Student: The target is an iron-molybdenum cofactor biosynthesis protein from a candidate division WOR-3 bacterium, possibly just one domain: MIKKIATASEDGKVLSSHFGRAKGFVIIEVENSEIKSISFVPNSEPCGNHECDEYHGEHHSRGSKHERILKNLEGVDIVIAGGMGGAIYEELKRAGKQVFITDQRDIMEAIKLLLEGKLDNLEELLH

The starting binder is a nanobody, numbered straight along its chain rather than by an antibody scheme: QVQLQESGGGVVGPGGSLRLACAFSGRTFDIKLSAWFRQTPGEERDFVAAIFERFGMTSYGDFVEGRFTITRDNAKNTVNLQMNFLKPEDTADYYCAASLRNNRIDEMDYWGQGTQVTVSS

Where do they meet?

Tutor: Mainly along the target's strand from E34 to F40. The binder's CDR2 rests on its side chains and nearby hydrophobic residues, while CDR3 hydrogen-bonds to it. Every structure and binding effect here is a computed prediction, not a laboratory measurement. Each design is compared with the reference, the best so far, beginning with this starting nanobody.

Student: Would F52S+T58L+N103Q give a stronger or weaker binder?

Tutor: Weaker, as predicted. In the reference, the binder's F52 lies against target S37 and I38, T58 grazes I35 and M108, and N103 hydrogen-bonds to S37. The variant has no reliable pose, and with three swaps we cannot single out a cause.

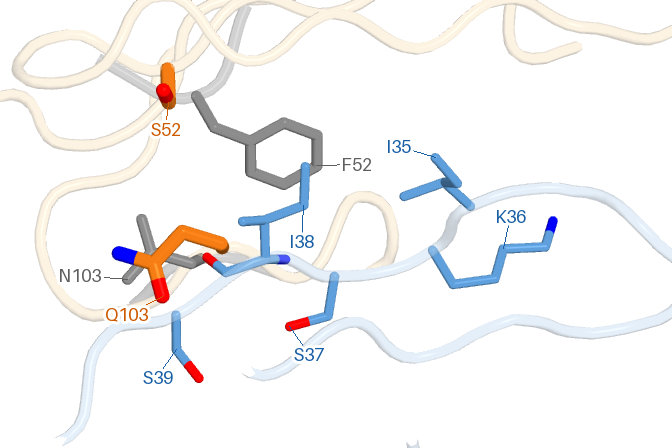
N103Q and F52S overlaid on the earlier pose near target I35 to S39, with old side chains gray, new ones orange and target residues blue. Dashes in these pictures mark polar contacts in a single prediction; only those that persist from model to model count as bonds in the text.

Student: How does N103S alter recognition of the target?

Tutor: Predicted recognition improves. This CDR3 position trades its bond to target S37 for a backbone-to-backbone bond with I38. The binder's F55 leaves target D11 and gains I38 and S39. The smaller serine may let the loop settle against the strand. This becomes the reference.

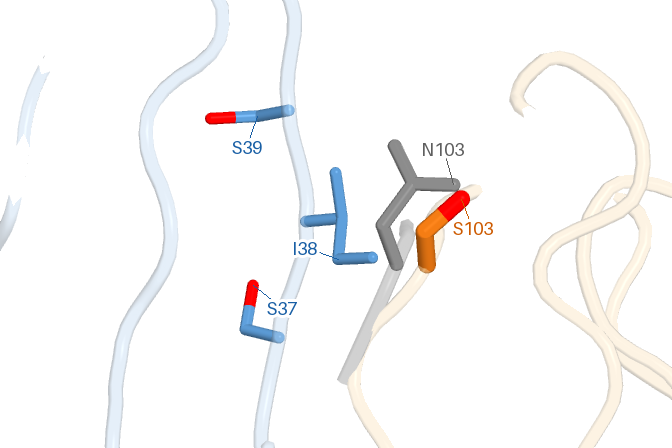
N103S beside target S37, I38 and S39.

Student: Is F29D+T58F+S103N worse at binding than the reference?

Tutor: No, it is predicted to be better, and all three swaps carry forward. The restored asparagine keeps the backbone bond to target I38, and the binder's R104 gains a hydrogen bond to S37. Binder position 29, in CDR1, still has no steady contact, and 58 still only grazes the target, so the contacts do not reveal which swap helps.

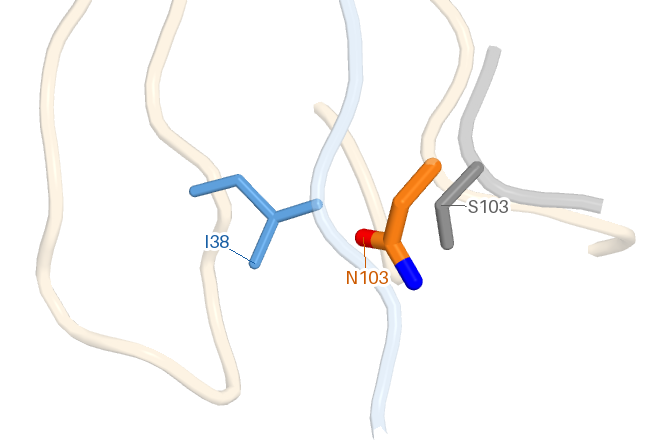
S103N beside target I38.

Student: Would F55L make binding stronger or weaker?

Tutor: Much weaker, in the prediction. The binder's F55 spreads its ring across target G12, V26, I38, S39 and F40. Leucine is hydrophobic too, but smaller and not flat, and no dependable pose emerges.

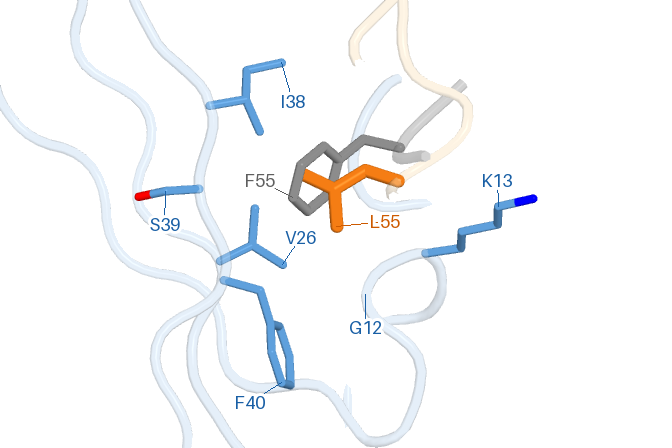
F55L among target G12, K13, V26 and I38 to F40.

Student: What does F55N do to recognition?

Tutor: Predicted recognition worsens sharply, with no convincing placement. A small polar amide is probably a poor replacement for a ring covering the target's V26, I38 and F40.

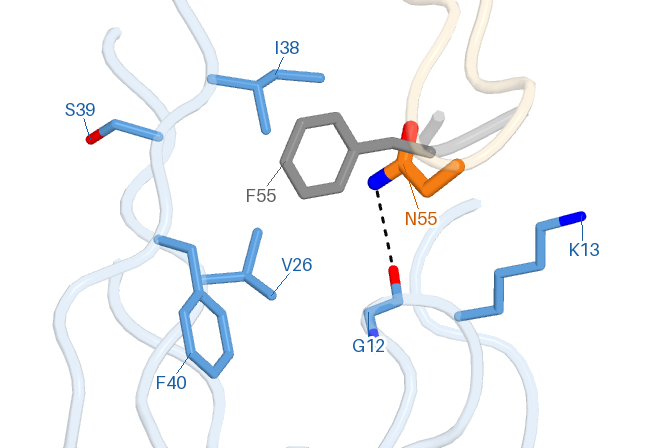
F55N among target G12, K13, V26 and I38 to F40.

Student: Does N103F bind worse than the reference?

Tutor: Yes, it is predicted to be worse. The backbone bond to target I38 survives, but the binder loses F55's contact with S39 and R104's hydrogen bond to S37. The bulky ring adds no packing and may nudge its neighbours aside.

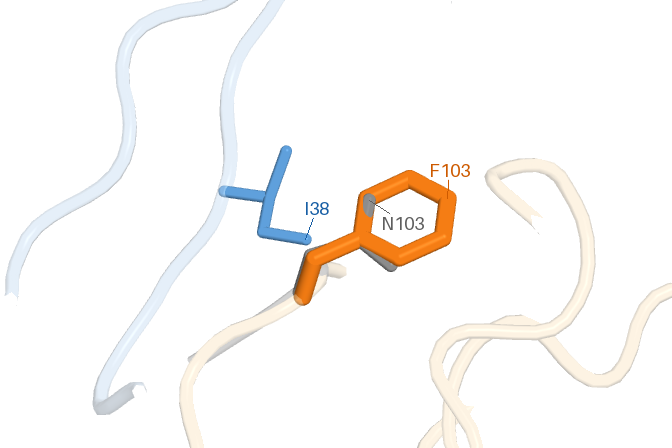
N103F beside target I38.

Student: With S59Y, is the binder stronger or weaker?

Tutor: Far weaker, by prediction. The binder's S59, in CDR2, sits against target I35 and hydrogen-bonds to its backbone. With tyrosine the pose becomes uncertain, perhaps because its hydroxyl sits too far out to make that bond and its ring needs more room.

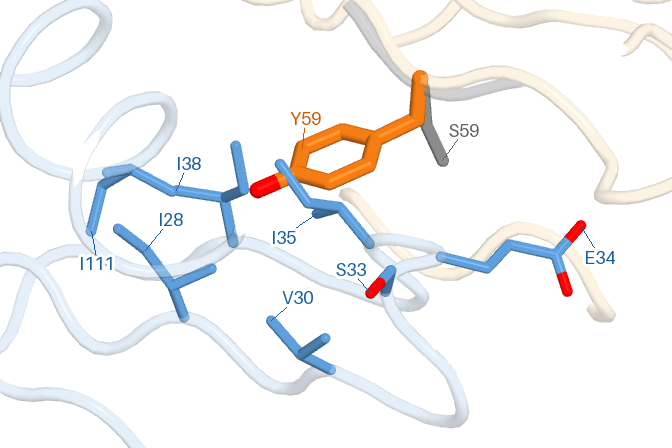
S59Y overlaid on the earlier pose near target I28, E34, I35 and I38.

Student: How does F52L change recognition?

Tutor: Modelled recognition gets much worse. The binder's F52 now spans target I35, S37 and I38, whereas leucine yields no trustworthy pose. Hydrophobicity alone seems insufficient along this strand.

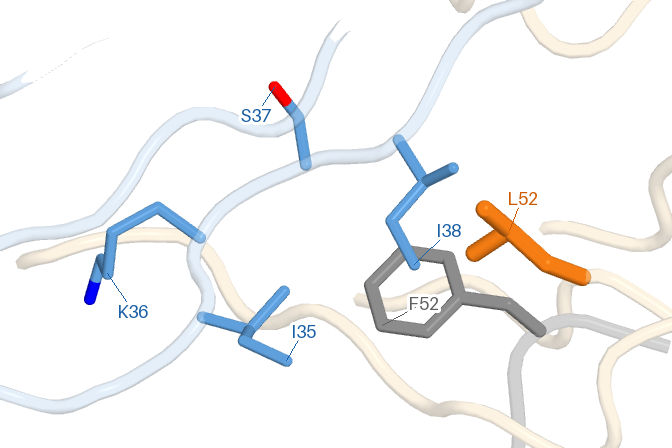
F52L beside target I35 to I38.

Student: Is F52Y+F55M+G56V a worse binder than the reference?

Tutor: Yes, far worse in the prediction, with no settled pose. Both of the binder's packing phenylalanines change, along with a glycine that only brushes target K13. We therefore cannot tell whether tyrosine alone would be tolerated at 52.

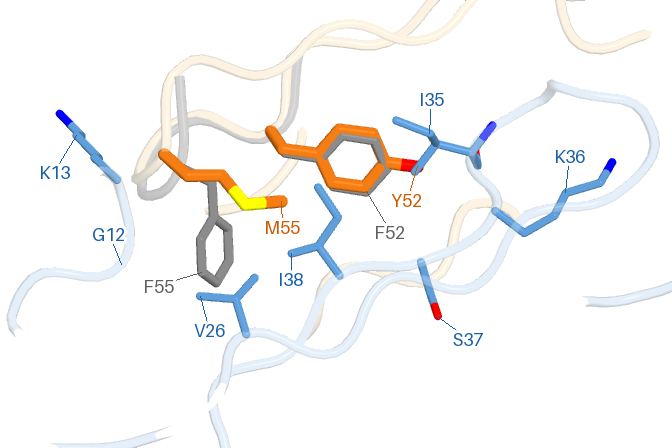
F55M and F52Y overlaid on the earlier pose near target G12, V26 and I35 to I38.

Student: Would you call G56D+N103R+R104L stronger or weaker?

Tutor: Much weaker, as modelled. The binder's D56 gains a salt bridge with target K13, but removing R104 costs the salt bridge with E29 and the hydrogen bond to S37. CDR3 also slips by one residue: the backbone bonds to target I38 and K36 pass from binder positions 103 and 105 to 102 and 104. Those changes may outweigh the new charge pair, though no swap is isolated.

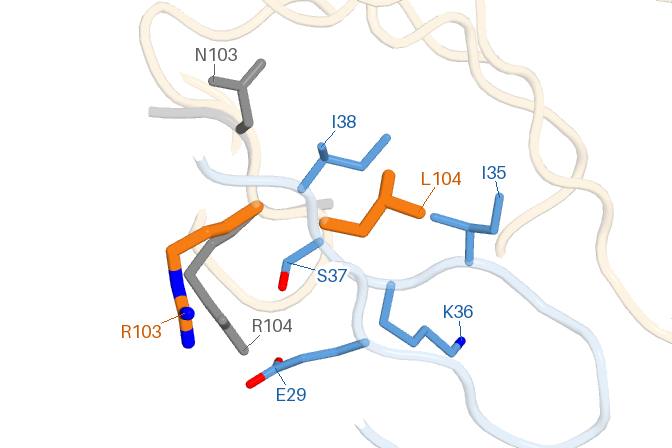
R104L and N103R near target E29 and I35 to I38.

Student: How does F52S alone affect recognition?

Tutor: Predicted recognition falls steeply, leaving no reliable pose. Serine presumably cannot cover target I35, S37 and I38 as the ring does. This swap may also have contributed to the first design's result.

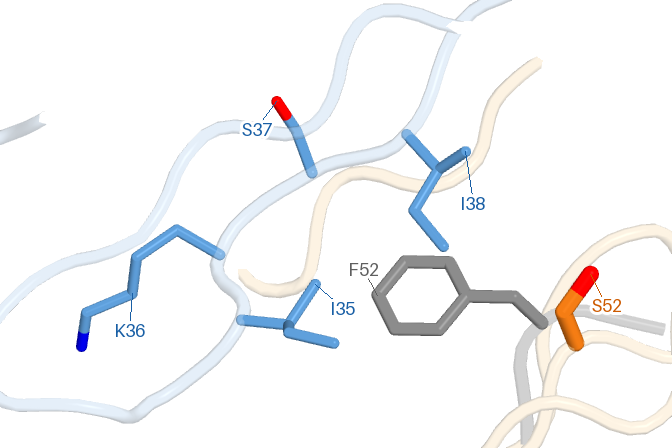
F52S overlaid on the earlier pose beside target I35 to I38.

Student: Is R54L+M57F+N103A worse than the reference?

Tutor: Yes, it is expected to bind worse. The binder's M57 touches target I28, I38, M108 and I111, and phenylalanine adds I35 and I107. Binder position 54 loses a glancing touch on F40, while A103 keeps the backbone bond to I38. The contacts do not explain the drop, and more packing does not guarantee a better prediction.

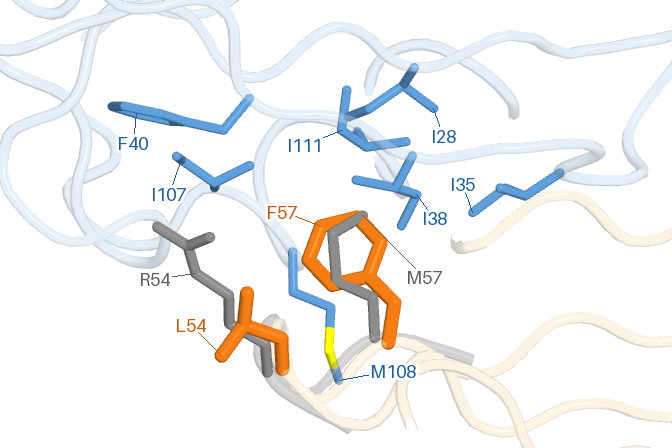
M57F and R54L near target I28, I38, F40, M108 and I111.

Student: Does N103L give a stronger or weaker binder?

Tutor: A far weaker one, by prediction. Leucine keeps the backbone bond and even packs against target I38, but the binder's F55 loses S39 and its M57 loses I111. As with phenylalanine here, a larger hydrophobic side chain seems to disturb CDR2's fit.

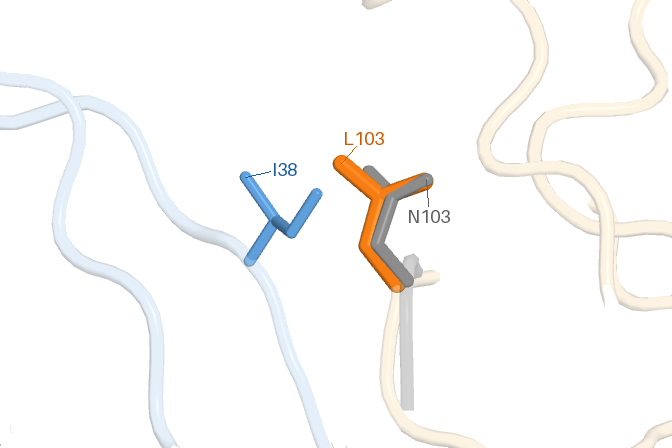
N103L beside target I38.

Student: What happens to recognition with F52H?

Tutor: It is predicted to worsen greatly, with no credible pose. Histidine is a ring, but smaller and more polar. Together with leucine and serine, this suggests the target's I35 and I38 favor a broad, nonpolar face.

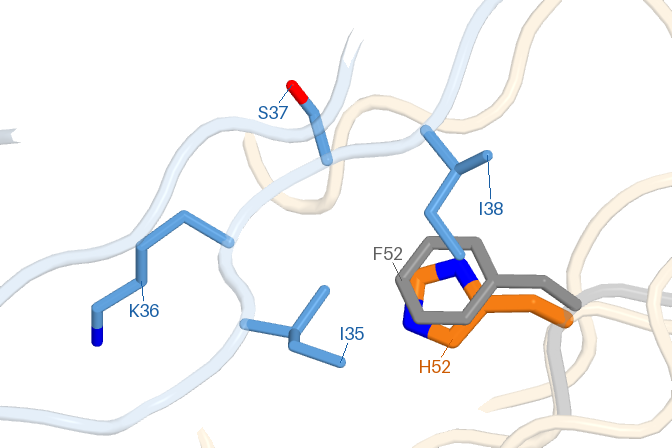
F52H beside target I35 to I38.

Student: Is G56A worse at binding than the reference?

Tutor: No, it is predicted to be better and becomes the reference. Where the binder's glycine only brushed target K13, alanine packs against it. The methyl probably meets lysine's hydrocarbon stem, and may also steady CDR2.

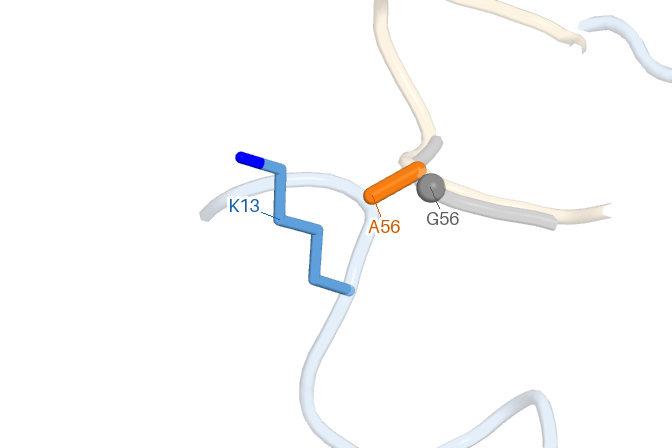
G56A beside target K13.

Student: Would F55T bind more strongly or more weakly?

Tutor: Much more weakly, as computed, and without a dependable pose. Threonine, like leucine and asparagine, probably lacks the breadth to span the target from G12 and V26 to F40.

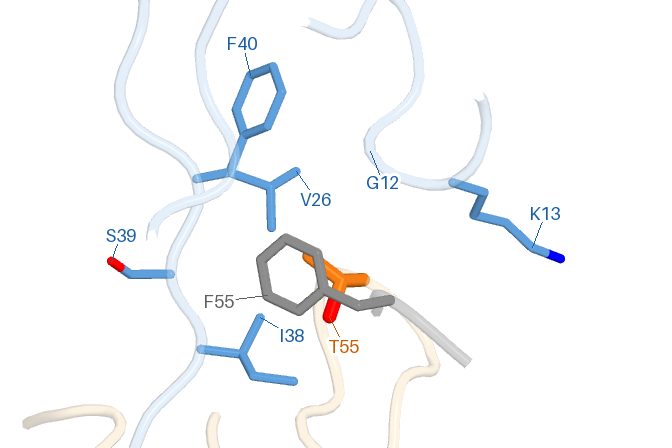
F55T among target G12, K13, V26 and I38 to F40.

Student: How does M57L alter recognition?

Tutor: Predicted recognition worsens markedly. In the current reference, the binder's M57 reaches target I28, I38, I107, M108 and I111, whereas leucine keeps only I38 and M108. Despite some new contacts elsewhere, the binder's F55 loses S39 and F40, and its framework residue D62 loses a hydrogen bond to E34.

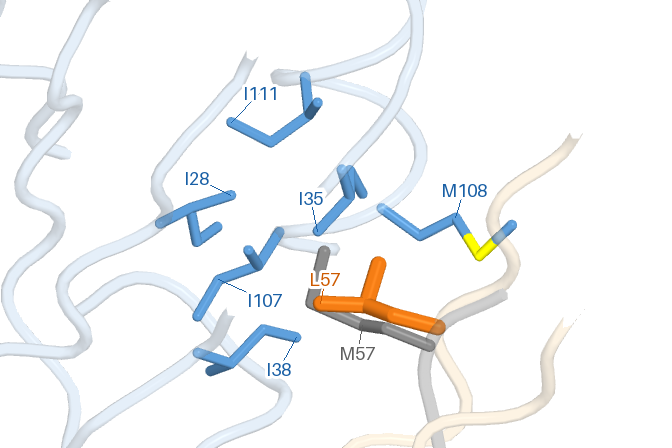
M57L among target I28, I35, I38, I107, M108 and I111.

Student: Is M57I worse than the reference?

Tutor: No, it is predicted to be about equivalent, and the reference stays. Isoleucine also keeps only target I38 and M108, so shorter reach cannot by itself explain leucine's result. Here the binder's F55 loses S39 but holds F40, and D62 keeps its bond, suggesting that leaving the neighbours in place matters more.

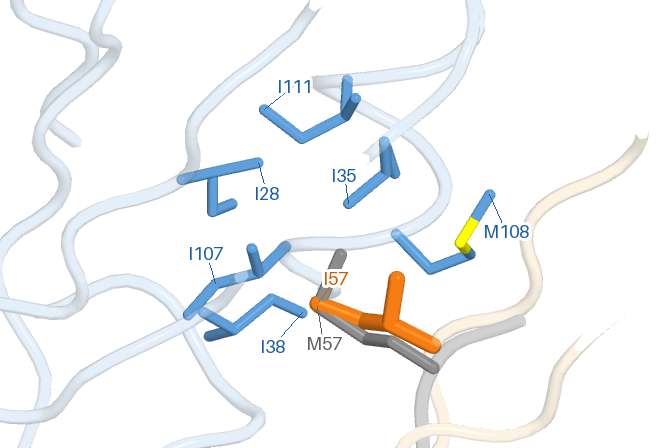
M57I among target I28, I35, I38, I107, M108 and I111.

Student: Which design is best overall?

Tutor: The one carrying F29D+G56A+T58F, with position 103 back at asparagine: QVQLQESGGGVVGPGGSLRLACAFSGRTDDIKLSAWFRQTPGEERDFVAAIFERFAMFSYGDFVEGRFTITRDNAKNTVNLQMNFLKPEDTADYYCAASLRNNRIDEMDYWGQGTQVTVSS

It is predicted to bind far better than the start, although confidence in its interface is only moderate.

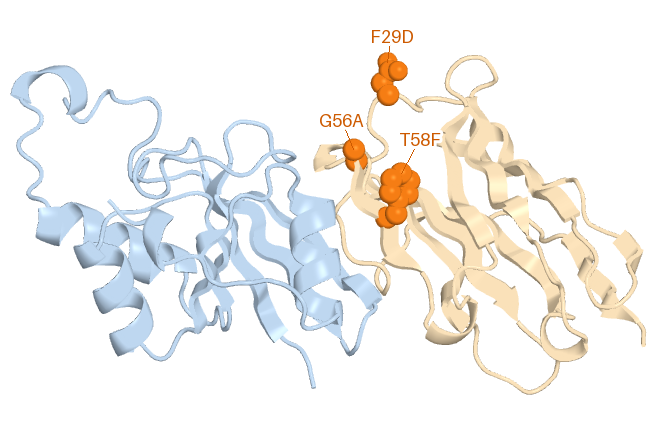
The whole final complex, with the target pale blue, the binder pale orange and side chains that differ from the start as orange spheres.

Student: So what does this target want from a binder?

Tutor: The predictions favor hydrophobic cover from CDR2 and backbone pairing from CDR3. They favor phenylalanine at binder positions 52 and 55, flanking target I38, with methionine or isoleucine at 57 facing I38 and M108. Small residues suit the positions nearby: alanine at 56 against target K13, and serine at 59 bonding to the backbone of I35.

In CDR3, the best design pairs binder positions 103 and 105 with the backbone of target I38 and K36. A small polar residue, asparagine or serine, appears to suit 103. The binder's R104 supplies a salt bridge to target E29, though its value is never isolated.

The predictions argue against smaller or more polar replacements for F52 and F55, leucine at 57, tyrosine at 59, and bulky hydrophobic residues at 103. A new contact seems worthwhile only if the surrounding fit survives.